# Mutating an antibody Fv against a KTSC domain-containing protein

The target is a KTSC domain-containing protein from Acidobacteriota, or possibly one domain of it.

Target sequence: MQRIPIPSKEITQVGYQERSETLEIKFEPGGVYHFFNVPADVFDGLMNAASKEGYYQSKIGRRFPCSRVG

Starting Fv: VH: EVQLVQSGAEVKKPGESLKISCKGSGYTFASSTIGWVRQMPGKGLEWMGDIIPYDDEIYYSEKFKVQVTISADKSISTAYLQWSSLKASDTAMYYCARLDFKKSFGLAYWGQGTLVTVSS VL: DIVMTQTPLSLSVTPGQPASISCRSSQSVTNRGGTSRLHWYLQKPGQSPQLLIYEASRRNEGVPDRFSGSGSGTDFTLKISRVEAEDVGVYYCMQALATPWTFGQGTKVEIK

Modelled complex:
Amino acid sequence: MQRIPIPSKEITQVGYQERSETLEIKFEPGGVYHFFNVPADVFDGLMNAASKEGYYQSKIGRRFPCSRVG
Amino acid sequence: EVQLVQSGAEVKKPGESLKISCKGSGYTFASSTIGWVRQMPGKGLEWMGDIIPYDDEIYYSEKFKVQVTISADKSISTAYLQWSSLKASDTAMYYCARLDFKKSFGLAYWGQGTLVTVSS
Amino acid sequence: DIVMTQTPLSLSVTPGQPASISCRSSQSVTNRGGTSRLHWYLQKPGQSPQLLIYEASRRNEGVPDRFSGSGSGTDFTLKISRVEAEDVGVYYCMQALATPWTFGQGTKVEIK
């Protein structure tokens, strides 16, 4: 999955594959995670959020199953 | 360096109100999650709830939802735990902690604790 | 609420010997993607708790490699390969899969 850099201190790269509804997040420091069953509007919300870390904690982190992949 | 500094110990009587604080530094407070944990004397740890200051979303343990109010003031990087009417059974150590979202919301950083004693 | 049950509740260990603590949950704390939202804490005497192991098996920063965690689903283990004096305290497991987050009742580890 292709990741793009984002302007954030602790969430530094994000990838999204709409067909599989899979969101990939690189944490810094930390690992790379896949989040499953993530609708495109949740991904769009992350990309438009003023705080990527705040949005993640509120809208993603407790709401979708995830797996560490790196 | 991440630090959480809590307000000092309190000695109160039943029926009194109380608001204790947890001031954070070394991180962006507005994009964090701050939790509250109770430890009754000689007992284990209990999660009471947490707040996400980004949008003021609050998660309460159902046990504590009607007993306490959790809040935050982003302008001074401070989270609060508040009782409108204390009971003797509220006697405990109260910790704040910053959840590390990169560690599956593990409680990675802890305040020093605030001892609250409620007695007649 | 997910009930977390620790065994033993108390453990007395000769220095240099291994220790093992079990944590069982009333339902799976491993999410559908395979990540276990199971964390271990140590509360040393007179101190705040500290995060020791996260996601069942990952050591937090600064945690010595004599600490290891394992398990998945409902059954988890914390091991200390060689207990040292500084390891004394109460160990708690905690699940962060479903609110309310819940702790085990604690395992007190003592020397001797």

Binder residues are marked HC (heavy chain) or LC (light chain) and numbered sequentially along each chain. All structures and binding effects are computed, and none has been tested by experiment.

The site spans a helix, target E53 to K59, and nearby loops and strands. CDR-H2 lies along the helix, with HC D55 hydrogen-bonded to target S58, while HC D50 and HC E57 pair with target R62 and R63. In CDR-H3, HC F101 nestles among target E10, I11, F27, E53, Y56 and Q57. CDR-L1 follows target P65 to S67, and CDR-L2 reaches target Y33 and R68. Each mutant is made from the best design so far and compared with it.

Mutant 1. HC L107M scores about level with the starting design. Neither leucine nor methionine makes a lasting target contact from this CDR-H3 position. Hydrogen bonds appear elsewhere, from HC Y59 to target R63 and from LC N31 to the backbone of target C66, but bring no net gain. Leucine stays.

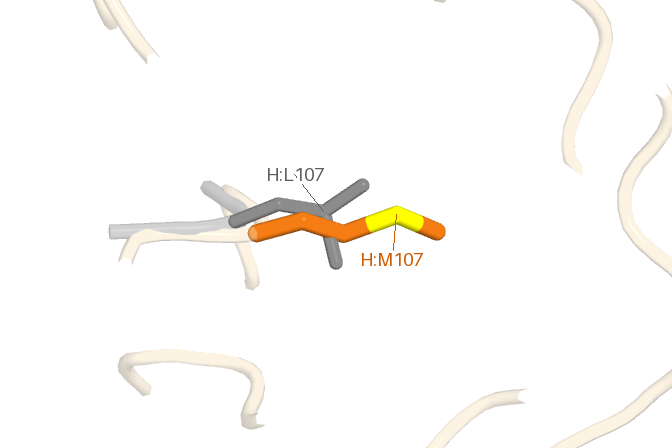
HC L107M, with the old side chain gray and the new one orange; target residues, blue in close-ups, are too distant to be drawn here. Dashes in these pictures mark polar contacts in a single prediction; a bond that most other predictions lack is treated as absent in the text.

Mutant 2. HC K102F is predicted to weaken binding greatly and is discarded. This CDR-H3 lysine lies against target E10, F27 and P29 and forms a salt bridge with E10. The phenylalanine mutant cannot be placed reliably, so its contacts are unknown. A ring could supply nonpolar surface, but it cannot replace the positive charge, which is probably the important loss.

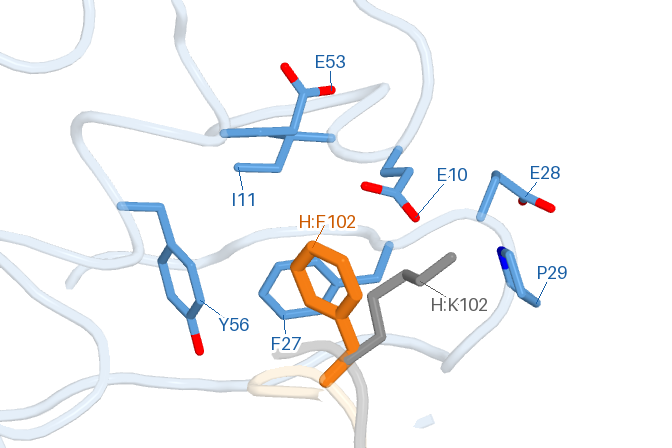
HC K102F, with target residues including E10, F27 and P29.

Mutant 3. HC F105E scores below the starting design. In CDR-H3, the phenylalanine covers target Q57, G61 and R62, whereas glutamate only grazes target Y56 and G61 and forms no salt bridge with R62. The likely costs are lost packing and a charge without a partner, and the ring is retained.

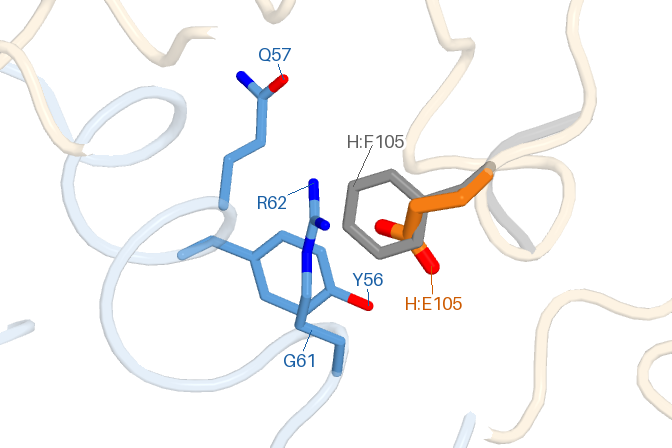
HC F105E beside target Y56, Q57, G61 and R62.

Mutant 4. HC Y54F leaves predicted binding essentially unchanged. Both CDR-H2 rings rest on target S51, G54 and Y55, where the glycine lets a flat side chain approach the helix closely. The hydroxyl seems dispensable, but removing it gains nothing, so tyrosine stays.

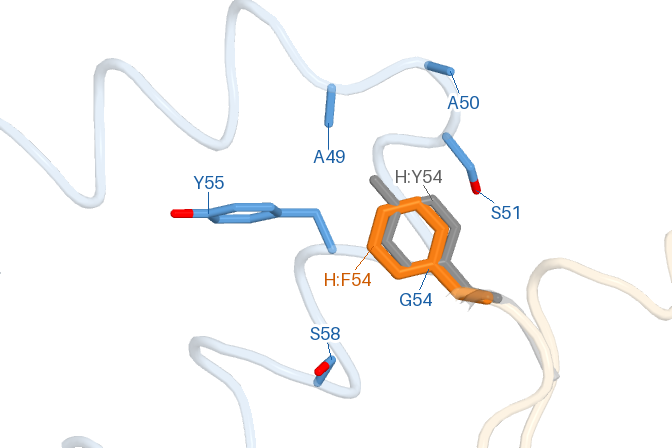
HC Y54F, with target residues including S51, G54 and Y55.

Mutant 5. LC T35M scores about the same as the starting design and is not kept. Methionine preserves this CDR-L1 position's contact with target C66 but loses the threonine's hydrogen bond to that residue's backbone. Nearby, LC N31 gains a bond to the same backbone, and LC G33 loses its bond to target S67. These changes may roughly cancel.

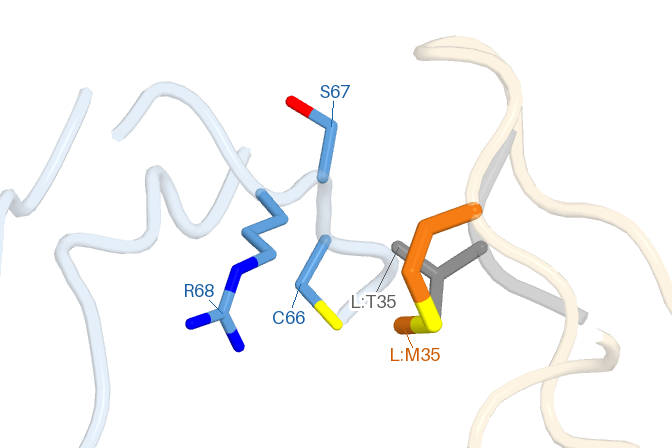
LC T35M beside target C66, S67 and R68.

Mutant 6. LC G33L is predicted to weaken binding. Leucine keeps the glycine's backbone hydrogen bond to target S67 and adds packing against target F36 and S67, so the contacts do not explain the decline. CDR-L1 may need a backbone shape that glycine adopts more easily. Glycine stays.

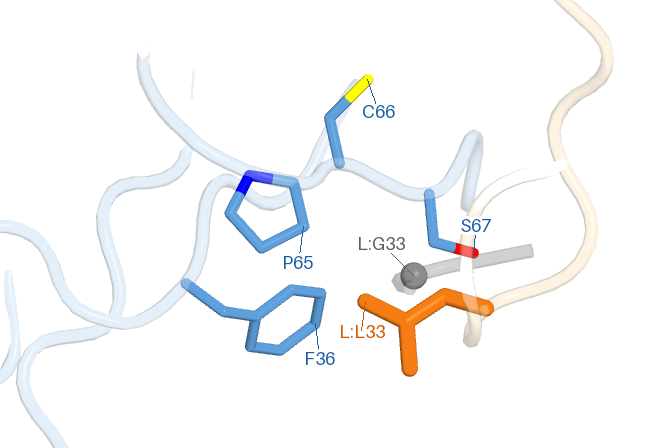
LC G33L near target F36, P65, C66 and S67.

Mutant 7. HC D50Q scores far below the starting design and is dropped. The CDR-H2 aspartate forms a salt bridge with target R62, and with glutamine no dependable bound arrangement emerges. Target R62 is also flanked by HC Y59, HC F105 and LC W101. An arginine enclosed by such rings plausibly needs a countercharge, which a neutral amide cannot provide.

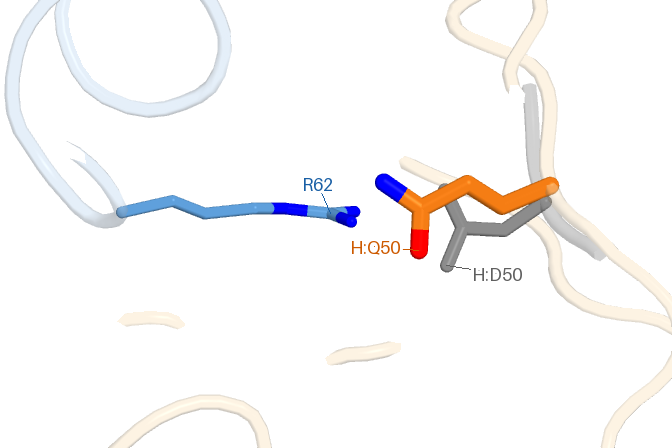
HC D50Q, laid onto the earlier design's pose, with target R62.

Mutant 8. LC G33H scores below the starting design. Histidine keeps the backbone bond to target S67 and leans on target F36 and S67, while LC N31 and LC T35 gain hydrogen bonds to the target backbone. As with leucine, added contacts accompany a poorer result, which points to the loss of glycine itself. The mutation is not kept.

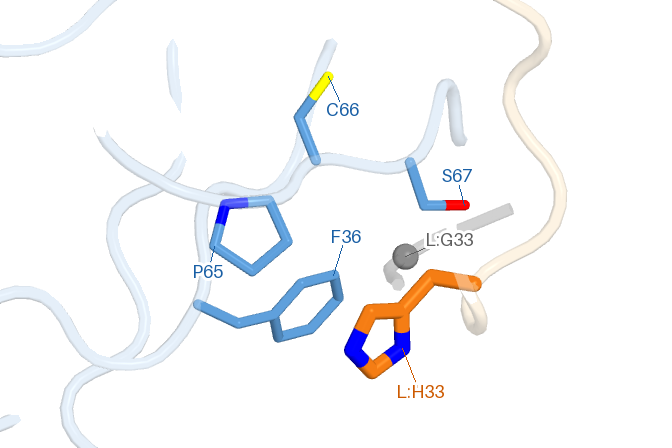
LC G33H near target F36, P65, C66 and S67.

Mutant 9. LC E61G makes no appreciable difference to predicted binding. Neither residue at this CDR-L2 position engages the target steadily, so there is apparently little to lose or gain. The starting design remains the best design so far.

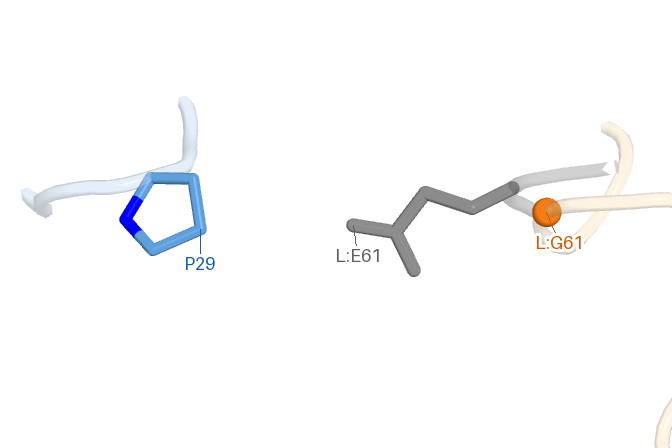
LC E61G, with target P29.

Mutant 10. LC N31D is predicted to strengthen binding and gives the best design so far. Aspartate keeps this CDR-L1 position's contact with target P65 and adds a hydrogen bond to the backbone of target C66, although LC G33 loses its bond to target S67. Asparagine also bonds to target C66 in several earlier mutants that show no improvement, so the bond's presence is an incomplete explanation. A charged carboxylate may be the better acceptor for a backbone NH.

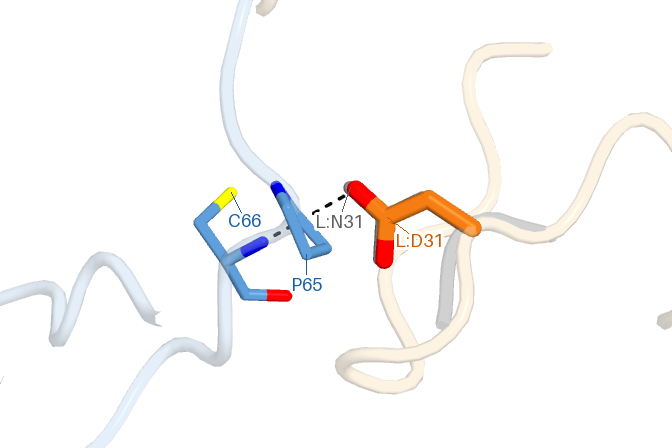
LC N31D beside target P65 and C66.

Mutant 11. HC E57L scores above the LC N31D design and is carried forward with that mutation. The CDR-H2 glutamate makes a hydrogen bond to target S58 and a salt bridge with target R63; leucine simply rests against target S58. Contacts alone do not account for the gain. One possibility is that the polar interactions fail to repay the cost of stripping water from glutamate, a cost leucine avoids.

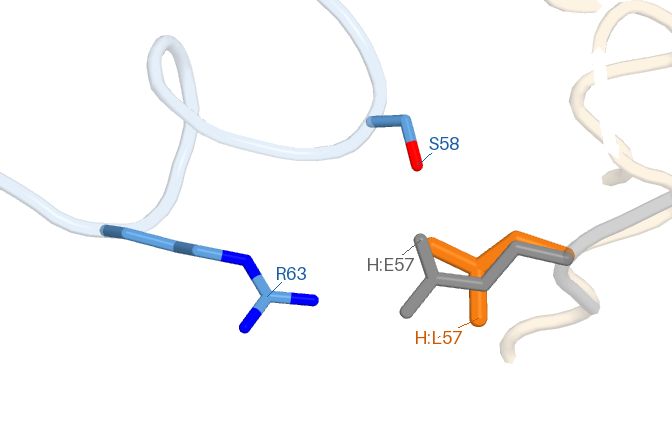
HC E57L beside target S58 and R63.

Mutant 12. LC T35L is predicted to strengthen binding further, and it joins LC N31D/HC E57L in the best design so far. Leucine gives up the threonine side chain's hydrogen bond to target C66, but keeps the packing and the backbone-to-backbone bond there and also reaches target Y33. Elsewhere, HC F105 gains contact with target Y56, and LC R32 with target P65. Since methionine brings no gain here, leucine's branched shape may matter more than nonpolar character alone, although the two are tested in different backgrounds.

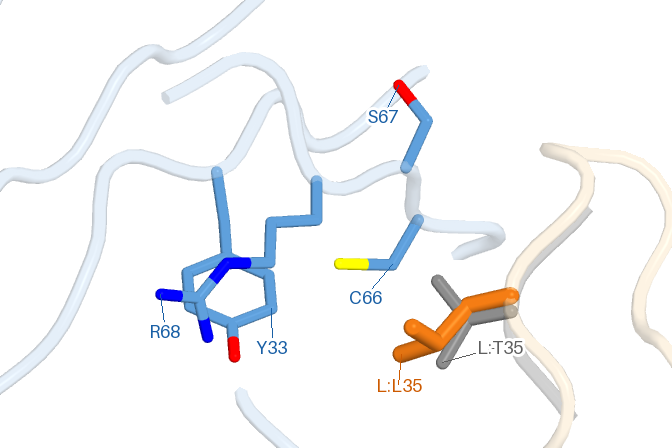
LC T35L among target Y33, C66, S67 and R68.

Mutant 13. LC G33S scores far below the best design so far and is discarded. In this background, glycine only brushes target F36 and P65 to S67. Serine settles against target S67, but LC D31 loses contact with target P65, and HC F105 with target Y56 and Q57. Taken with leucine and histidine, this suggests that even a small side chain disturbs the loop's fit.

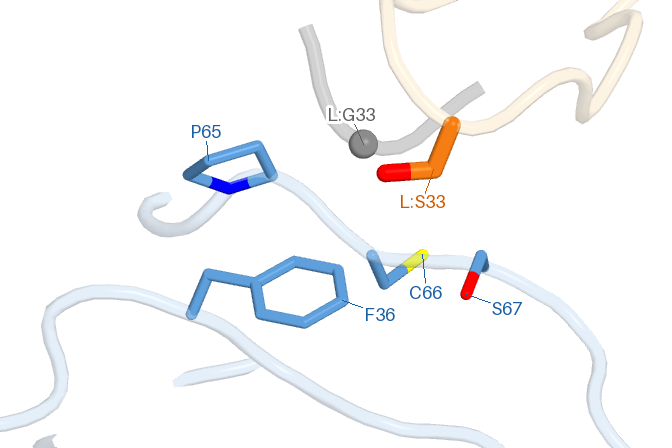
LC G33S near target F36, P65, C66 and S67.

Mutant 14. HC T33V is predicted to weaken binding, so threonine stays. This CDR-H1 residue hydrogen-bonds to target Q57 through both backbone and side chain, whereas valine merely touches it. HC F105 also loses contact with target Y56, and LC R37 loses its bond to the backbone of target G61. Because valine is nearly the same shape as threonine, the missing hydroxyl is the likely cause.

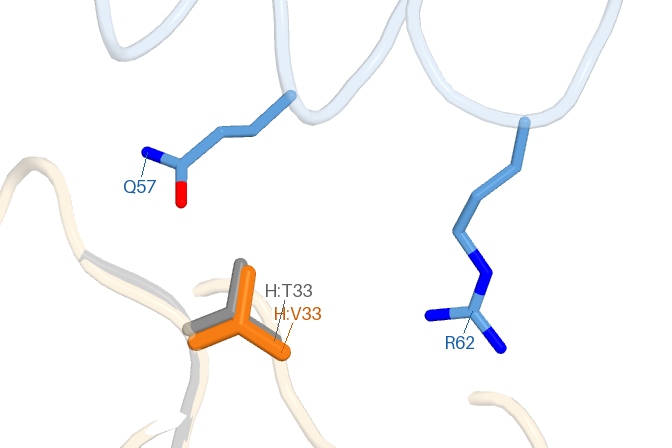
HC T33V beside target Q57 and R62.

Mutant 15. HC Y59E scores on a par with the best design so far and is not adopted. This CDR-H2 position trades a ring lying against target R62 for a salt bridge with target R63. The exchange appears even and, as in mutant 11, pairing an acid with target R63 shows no advantage.

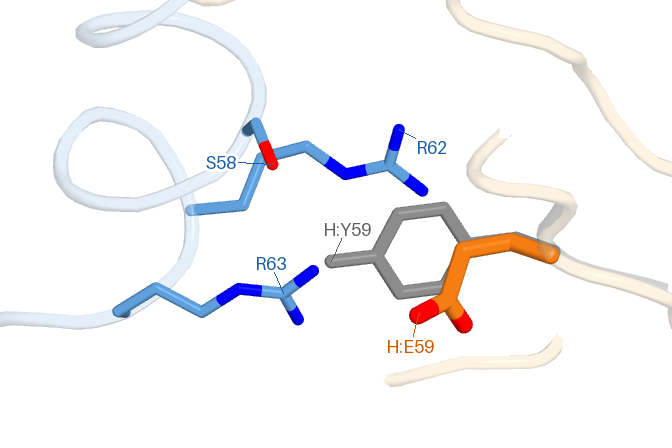
HC Y59E near target S58, R62 and R63.

Mutant 16. HC D55H is predicted to weaken binding sharply and is rejected. The CDR-H2 aspartate hydrogen-bonds to target S58, while the histidine mutant's placement is too uncertain to assign contacts. A bulkier, mostly neutral ring may be unable to stand in for a short acid so close to the helix.

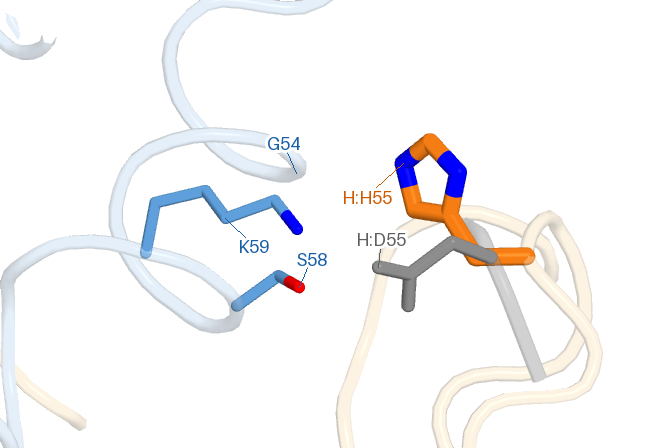
HC D55H, laid onto the earlier design's pose, with target G54, S58 and K59.

The best design overall is mutant 12, HC E57L/LC N31D/LC T35L. It scores far above the starting design, and its interface is predicted with confidence.

Final Fv: VH: EVQLVQSGAEVKKPGESLKISCKGSGYTFASSTIGWVRQMPGKGLEWMGDIIPYDDLIYYSEKFKVQVTISADKSISTAYLQWSSLKASDTAMYYCARLDFKKSFGLAYWGQGTLVTVSS VL: DIVMTQTPLSLSVTPGQPASISCRSSQSVTDRGGLSRLHWYLQKPGQSPQLLIYEASRRNEGVPDRFSGSGSGTDFTLKISRVEAEDVGVYYCMQALATPWTFGQGTKVEIK

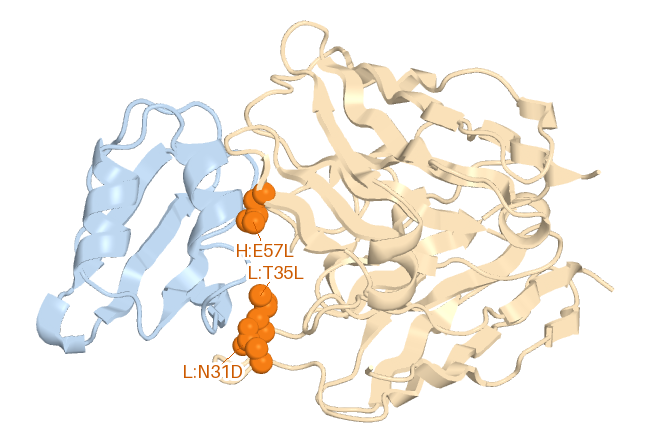
The whole final complex, with the target pale blue, the binder pale orange and the side chains that differ from the start as orange spheres.

Against this target, the predictions favor aromatic packing surrounded by well-matched polar groups. HC F101 and HC F105 cover the region around target Y56 and Q57, although HC F101 is never mutated, and either tyrosine or phenylalanine serves at HC position 54. The favored polar partners are an acid at HC D50 for target R62, a base at HC K102 for target E10, a hydroxyl at HC T33 for target Q57, and a short hydrogen-bond acceptor at HC D55 for target S58.

Around that core, the models prefer leucine at HC position 57 against target S58, aspartate at LC position 31 for the backbone of target C66, and leucine at LC position 35 against target Y33 and C66. They disfavor removing the charge at HC D50 or HC K102, placing an acid at HC F105 or histidine at HC D55, dropping the hydroxyl of HC T33, and adding a side chain at LC G33, even when it makes new contacts.